# Reading the interface between a minibinder and shikimate kinase

The target, shikimate kinase from Pseudomonadota: MLTVVHINGPINSGKTTLGRALSEALPRAFFIDGDDHDAPDDAPLGVRIEAALGRIETEIARAQGCYLVVAYPLDEADHRRLKEAADRKGARFLVLTLAPPLEVALADRGARTLSREEKNRIVEMYDEGYHARPFSDLILDTSVSSLPGTIEAARAMILAINL

The starting binder, a miniprotein of 69 residues: QERVRLRINLDRLSDASRRRLARLFRQARRDGDDYFLVPDRIFYRFRVVRDPDTDQLRIDLELFFPAAR

Folding the sequences together gives this model.
Amino acid sequence: MLTVVHINGPINSGKTTLGRALSEALPRAFFIDGDDHDAPDDAPLGVRIEAALGRIETEIARAQGCYLVVAYPLDEADHRRLKEAADRKGARFLVLTLAPPLEVALADRGARTLSREEKNRIVEMYDEGYHARPFSDLILDTSVSSLPGTIEAARAMILAINL
Amino acid sequence: QERVRLRINLDRLSDASRRRLARLFRQARRDGDDYFLVPDRIFYRFRVVRDPDTDQLRIDLELFFPAAR
């Protein structure tokens, strides 16, 4: 049975970094970044979002192995849509939300310097609740531990929930 | 040792997932406020709390890992 591990969170919460590392630590796991869609950069926002979600649905439908780890922010409608795709596949769908404190997400983590527009979008995402989505199965404070410790904790809990 | 904090949303979990976590937590040994699995698991401390923002039950966890691997 496939388990989809969806990593949600605001910009600069570490979704791609944790997602890639988790896929290397979980048995028979693959990773996709939702931002790796085919829509042009100059397409309307709604077209780009649809391309991202459509690609994630396709990858859920194609997936083989035990785990598919997906990094992409989720609102409630996107969650319902991807949950339904997992249900059609007969896959379990787990949501792991990354929730560093806002001031940590606004700091220059791994990226050298955030633009003012990036910082404004991060604040908006916290106001919209991306760090605390009620559909989250797990919420992880990424500010209090090393990346290896964070990976180990996430791995251990995903395996415990999914046994 | 390293420490990691995470939260588990009990109200969001399926019945099957709740049963799996219940088995894990029943195997945990208590020492004061701490719960831990021995010999093959990391130590953890947990509390069940009501989330003030969502009014849902959650488990707040601190996990303790060996420093060297």
């Amino acid at each position: 049975m496939l388990t989809v591990v969806h990593i949600n969170g605001p910009i600069n919460s570490g979704k791609t970094t944790l997602g890639r590392a988790l896929s290397e630590a979980l048995p028979r796991a693959f990773f996709i970044d939702g931002d790796d869609h085919d829509a042009p950069d100059d397409a309307p926002l709604g077209v780009r979002i649809e391309a991202a979600l459509g690609r994630i649905e396709t990858e859920i439908a194609r997936a083989q192995g035990c785990y598919l780890v997906v990094a992409y922010p989720l609102d409630e409608a996107d969650h319902r849509r991807l949950k339904e795709a997992a249900d059609r596949k007969g896959a379990r769908f787990l949501v792991l939300t990354l929730a560093p404190p806002l001031e940590v997400a606004l700091a220059d983590r791994g990226a050298r310097t955030l633009s003012r527009e990036e910082k404004n979008r991060i604040v908006e995402m916290y106001d919209e609740g991306y760090h605390a989505r009620p559909f989250s199965d797990l919420i992880l404070d990424t500010s209090v531990s090393s990346l290896p410790g964070t990976i180990e904790a996430a791995r251990a809990m995903i395996l415990a929930i999914n046994l | 040792q390293e420490r990691v904090r995470l939260r588990i949303n009990l109200d969001r979990l399926s019945d099957a997932s709740r049963r799996r976590l219940a088995r894990l937590f029943r195997q945990a040994r208590r020492d004061g406020d701490d719960y831990f699995l021995v010999p093959d698991r990391i130590f953890y401390r947990f509390r069940v709390v009501r989330d003030p923002d969502t009014d849902q039950l959650r488990i707040d966890l601190e996990l303790f890992f060996p420093a060297a691997r």

In the starting model, the binder's first strand runs along target residues D137 to D141, pairing with them through backbone hydrogen bonds. Side chains from binder strands 1 and 5 cover the target's L138, L140 and a helix carrying G149, A153 and M157. The binder's first helix lies by the target's I161, L163 and R92.

All structures and binding changes here come from computation, not from the lab. Each round mutates the best design so far, the incumbent, and is judged against it.

## Round 1: L6M, I8Q and R12K

What's the verdict on L6M and I8Q in the binder's first strand, with R12K in the following loop?

Result: Very unfavourable, with much weaker binding predicted. In the incumbent, L6 rests against the target's L140, A153 and M157, and I8 against L138. R12 forms a salt bridge with target D137 and both touches F135 and hydrogen bonds to its backbone. The variant cannot be placed reliably. Polar glutamine probably suits a greasy spot poorly, and lysine has fewer hydrogen-bond donors than arginine, but the blame cannot be divided.

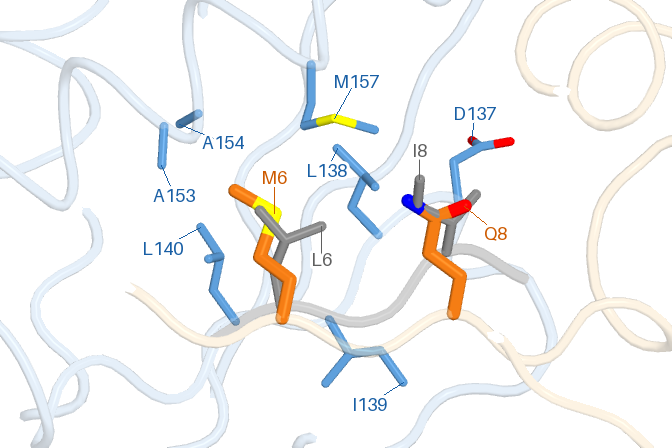
L6M and I8Q near target L138, L140, A153 and M157, with old side chains gray, new ones orange and target residues blue. Dashes in these pictures mark polar contacts in a single prediction; some don't hold up in repeat predictions, and the text doesn't count them.

## Round 2: R3S, N9Q and S17Y

Should R3S and N9Q in strand 1, with S17Y in helix 1, bind worse than the incumbent?

Result: Yes, worse, by the prediction. Binder R3 only grazes the target's V144 and S145, while N9 pairs backbone to backbone with D137. S17 hydrogen bonds to target R92 and sits against I161. No dependable pose emerges for the variant. Tyrosine may be too large for serine's place, though either other mutation could contribute.

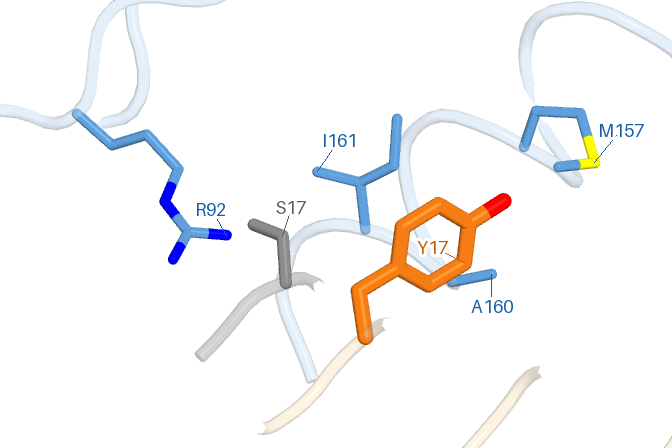
S17Y beside target R92, M157, A160 and I161.

## Round 3: I8L

Would I8L alone tighten or loosen the grip on the target?

Result: Loosen it, the model predicts. The binder's I8 leans on target L138, and with leucine the docking becomes uncertain. The two side chains are equally large and similarly greasy, so shape is the likely issue. Isoleucine branches next to the backbone, which favours a strand and puts its bulk in a different place.

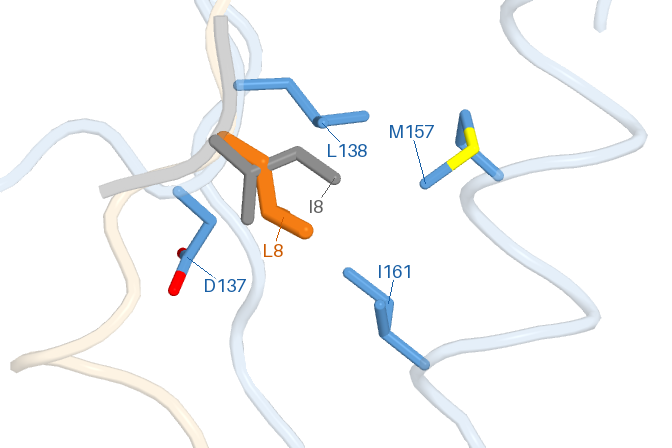
I8L among target D137, L138, M157 and I161.

## Round 4: V4F

Is the V4F variant, changed early in strand 1, a stronger binder than the incumbent?

Result: No, it is expected to be far weaker. Binder V4 fits against the target's G149 and A153, and the phenylalanine variant finds no trustworthy placement. Glycine and alanine let a partner come very close to a helix, so a ring here plausibly holds the two proteins apart.

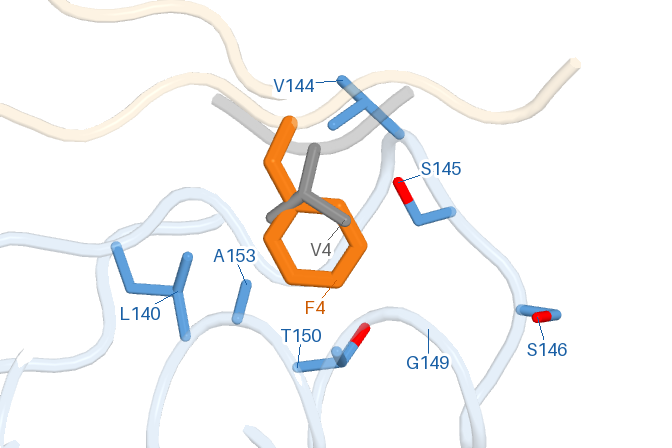
V4F near target L140, V144, G149, T150 and A153.

## Round 5: R7K, R20H and L21F

What's the verdict on R7K in strand 1, combined with R20H and L21F in helix 1?

Result: Very favourable, with a large predicted gain. Binder K7 keeps the backbone pairing with target I139 but loses arginine's side-chain contact. H20 still touches target L163, giving up a hydrogen bond to its backbone, and position 20 no longer sets a positive charge near the target's R92. F21 reaches target A160 as well as I161.

Elsewhere, binder S14 gains a hydrogen bond to the L163 backbone, A16 settles against L163, and L6 takes over from I8 at L138. Less repulsion and broader hydrophobic cover could both help, but no mutation is tested alone. All three pass into the new incumbent.

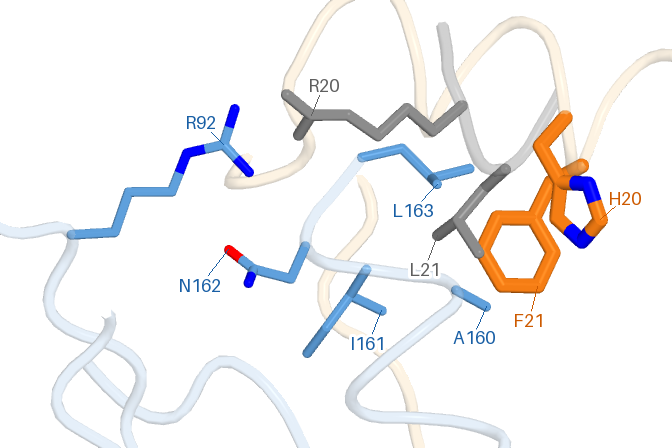
R20H and L21F by target R92, A160, I161 and L163.

## Round 6: Q56K

Should Q56K, in the binder's fifth strand, bind worse than the new incumbent?

Result: Yes, it is predicted to bind worse. Q56 hydrogen bonds to the backbone of target P134, whereas lysine makes no lasting contact with the target. The neutral amide appears to reach that backbone in a way the longer, charged side chain does not.

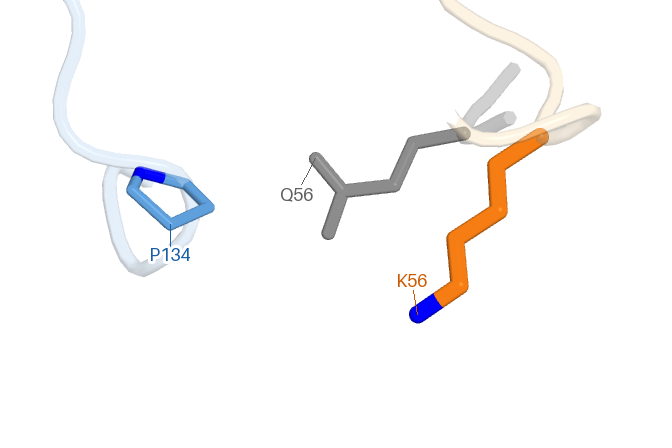
Q56K next to target P134.

## Round 7: Q56F

Would phenylalanine at the same position, Q56F, tighten or loosen the grip?

Result: Loosen it, according to the model. The ring lies against target S136 and I139 but cannot make glutamine's hydrogen bond. Binder E2, N9 and H20 pick up contacts with target G149, P134 and A160 respectively, while L61 loses M157. Both replacements give up the bond from position 56 to P134, which suggests it is worth more than these new contacts.

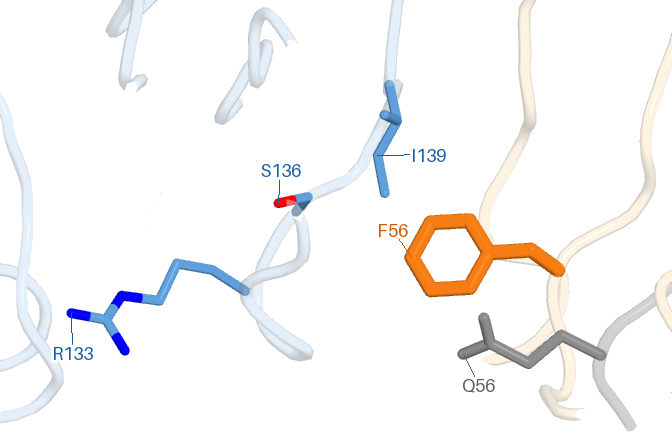
Q56F near target R133, S136 and I139, with the old binder laid onto the new pose.

## Round 8: T54V

Is T54V, in a nearby binder loop, a stronger binder than the incumbent?

Result: No, weaker in the prediction. T54 only brushes the target's P134, and valine makes fuller contact with it, so the contacts do not explain the loss. Perhaps the loop benefits from threonine's hydroxyl, which valine replaces with a methyl group.

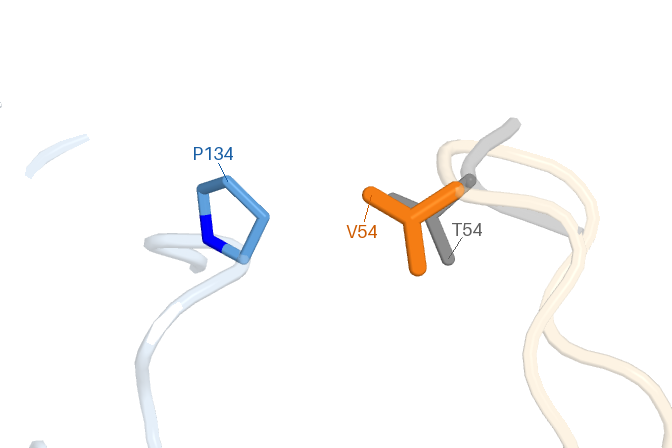
T54V next to target P134.

## Round 9: H20E

What's the verdict on H20E in the binder's first helix?

Result: Unfavourable, with weaker predicted binding. Histidine and glutamate both touch target L163, so the contacts leave this unexplained. You might expect an acid to profit from the target's R92, but no salt bridge appears. A largely neutral ring may simply be a better neighbour for leucine.

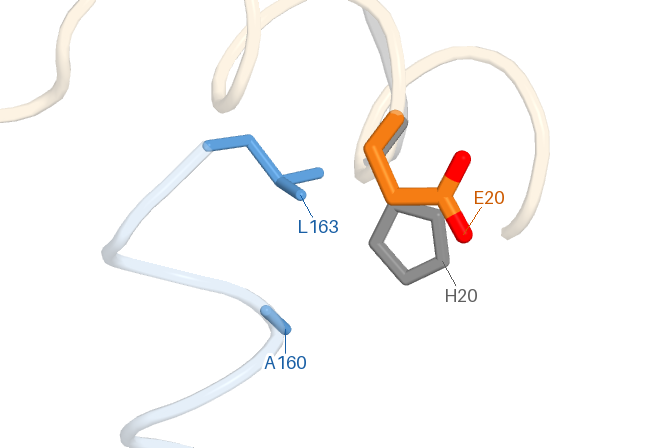
H20E beside target A160 and L163.

## Round 10: A16F

Should A16F, one helical turn earlier, bind worse than the incumbent?

Result: Yes, far worse, as modelled. Binder A16 nestles against target L163, and with phenylalanine the complex has no reliable arrangement. The likely reading is that the helix approaches too closely here to admit a ring.

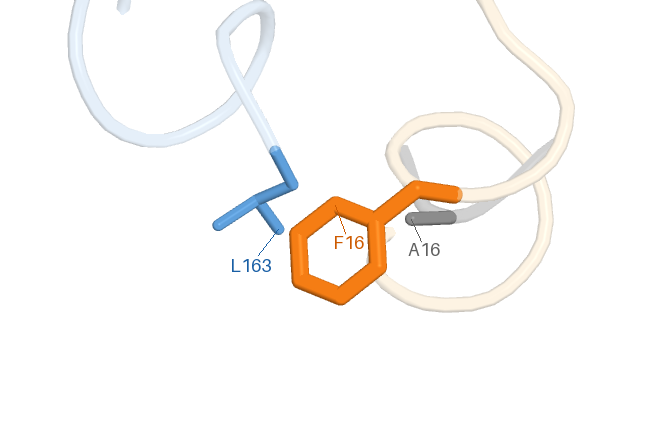
A16F by target L163, with the variant laid onto the earlier design's pose.

## Round 11: K7L

Would K7L, in the binder's first strand, tighten or loosen the grip?

Result: Tighten it, the model predicts. Leucine keeps the backbone pairing with target I139 and adds side-chain contact with it, which lysine lacks. Binder I8 also takes target L138 back from L6. The original arginine touches I139 too, and leucine probably helps by restoring that cover with a nonpolar side chain. K7L joins the incumbent.

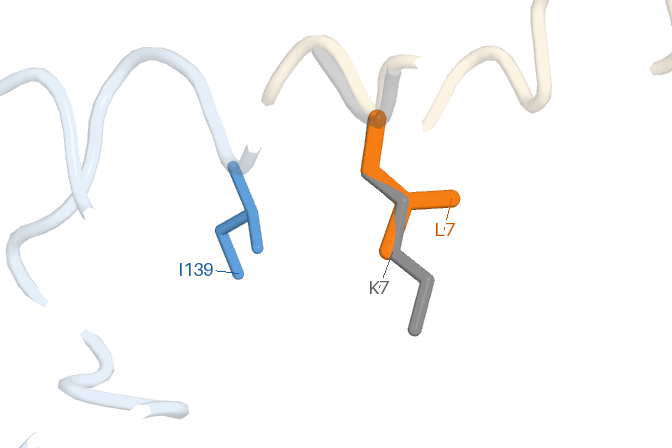
K7L alongside target I139.

## Round 12: E2D

Is E2D, at the start of strand 1, a stronger binder than the incumbent?

Result: No, the two are predicted to be about equivalent. Binder E2 hydrogen bonds to target S146 and the G149 backbone. Aspartate keeps these bonds, lies closer against S146 and bonds to its backbone too, while binder R3 gains a backbone bond to S145. Such exposed bonds compete with water, which may be why they add little. The incumbent keeps E2.

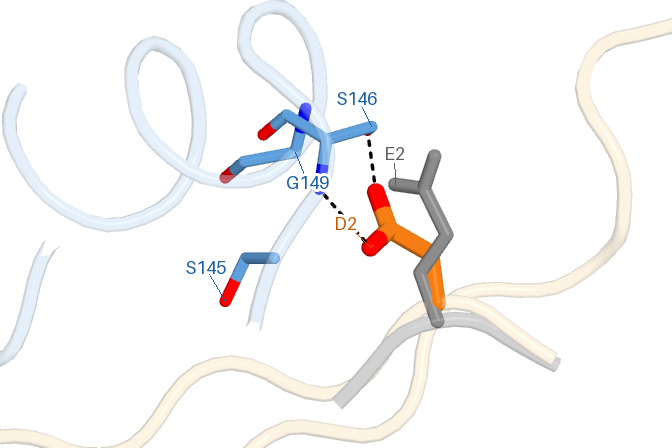
D2 replacing E2 near target S145, S146 and G149.

## Round 13: N9G, R58G and L61H

What's the verdict on N9G in strand 1, with R58G and L61H in strand 5?

Result: Very unfavourable, with a steep predicted drop. Binder N9 pairs with and rests against target D137 and hydrogen bonds to the S136 backbone. R58 skims target I139, and L61 covers M157. The variant's position on the target is unresolved. Glycines tend to destabilise strands, and histidine brings polarity to a hydrophobic contact, so any of the three could be responsible.

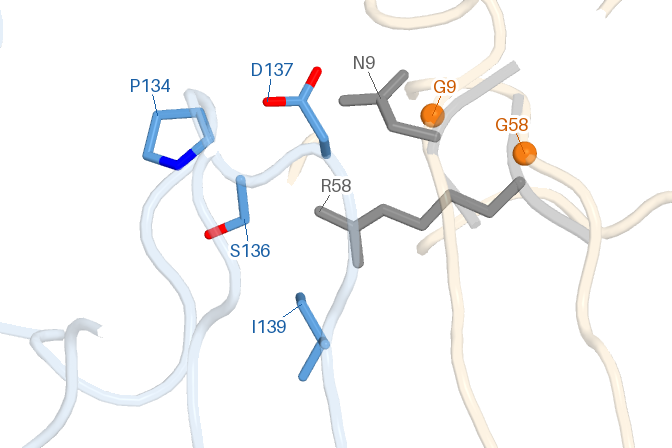
N9G and R58G near target P134, S136, D137 and I139, with the variant laid onto the earlier design's pose.

## Round 14: R5P, I8V and S17A

Should R5P and I8V in strand 1, with S17A in helix 1, bind worse than the incumbent?

Result: Yes, much worse, by the prediction. Binder R5 lightly meets target I139 to D141, whereas P5 touches V144. V8 keeps target L138 and adds I161. A17 stays against I161 but loses serine's hydrogen bonds to the backbones of A160, I161 and L163.

Binder E2, R3 and N9 gain hydrogen bonds, while S14 loses its bond to target L163 and F65 loses G149. The missing serine hydroxyl is one suspect, and proline, which has no backbone NH and fits strands badly, is another. This round cannot separate the three mutations.

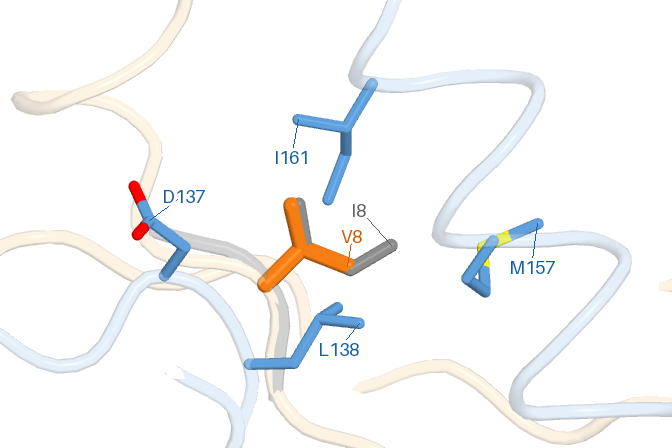
I8V among target D137, L138, M157 and I161.

## Round 15: L63M

Would L63M, in the binder's fifth strand, tighten or loosen the grip?

Result: The prediction is that it tightens it. In the incumbent, L63 hardly reaches target A153, while methionine makes full contact. Binder F21 also gains target M157, and E2 settles against S146. A longer, flexible, unbranched side chain seems to fill the gap over the small alanine. L63M is carried forward.

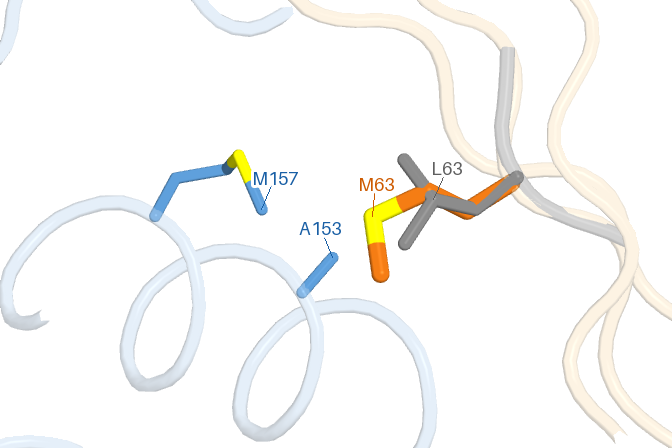
L63M near target A153 and M157.

## Round 16: F65D

Is F65D, further along that strand, a stronger binder than the incumbent?

Result: No, it is predicted to be far weaker. Binder F65 spreads over the target's G149, E152 and A153, and aspartate holds no stable contact. Target L138 also passes from binder I8 to L6. Losing the broad nonpolar face probably explains the drop, perhaps worsened by placing an acid near E152.

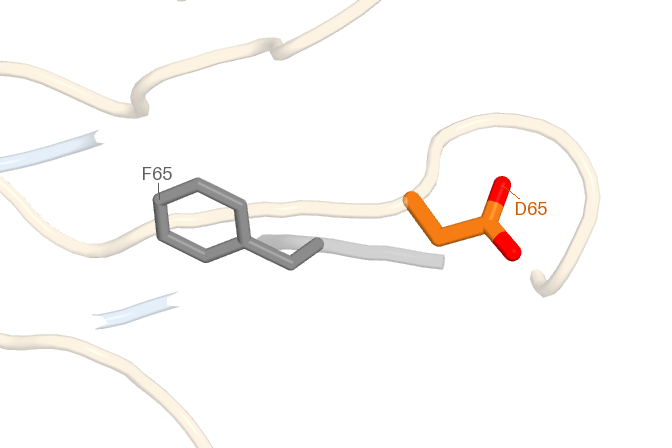
F65D, with the old binder laid onto the new pose and no target residue close enough to draw.

## What the target wants

The best design comes from round 15 and carries R7L, R20H, L21F and L63M relative to the start. Its interface is modelled with confidence, and its predicted binding is far better than the starting binder's.

Its sequence: QERVRLLINLDRLSDASRRHFARLFRQARRDGDDYFLVPDRIFYRFRVVRDPDTDQLRIDLEMFFPAAR

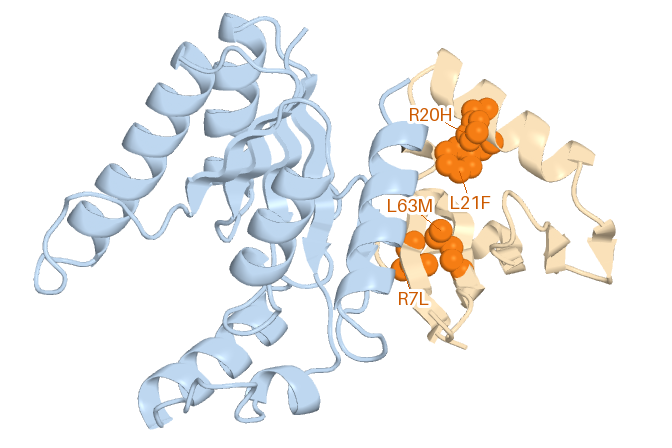
The final complex, target pale blue and binder pale orange, with side chains that differ from the start as orange spheres.

The predictions favour a binder strand paired with target D137, I139 and D141 through positions 9, 7 and 5, with leucine at 7 over I139 and isoleucine at 8 on L138. Along the target helix they favour nonpolar side chains sized to the space: compact V4, flexible M63 and aromatic F65 around G149 and A153. Binder L6, F21 and L61 cover M157, though none is tested alone.

Near target A160 to L163, the favoured binder has small A16 and largely neutral H20, with S14 and S17 bonding to the target backbone. At the loop from P134 to D137, it keeps the amide of Q56, the neighbouring T54 and the salt bridge from R12. The support for S14, S17 and R12 comes only from contacts or combined mutations.

The predictions argue against rings at binder positions 4 and 16, acids at 20 and 65, leucine at 8, and trading away the polar groups at 54 and 56. Proline or glycine in the strands also looks risky, although each appears only alongside other mutations.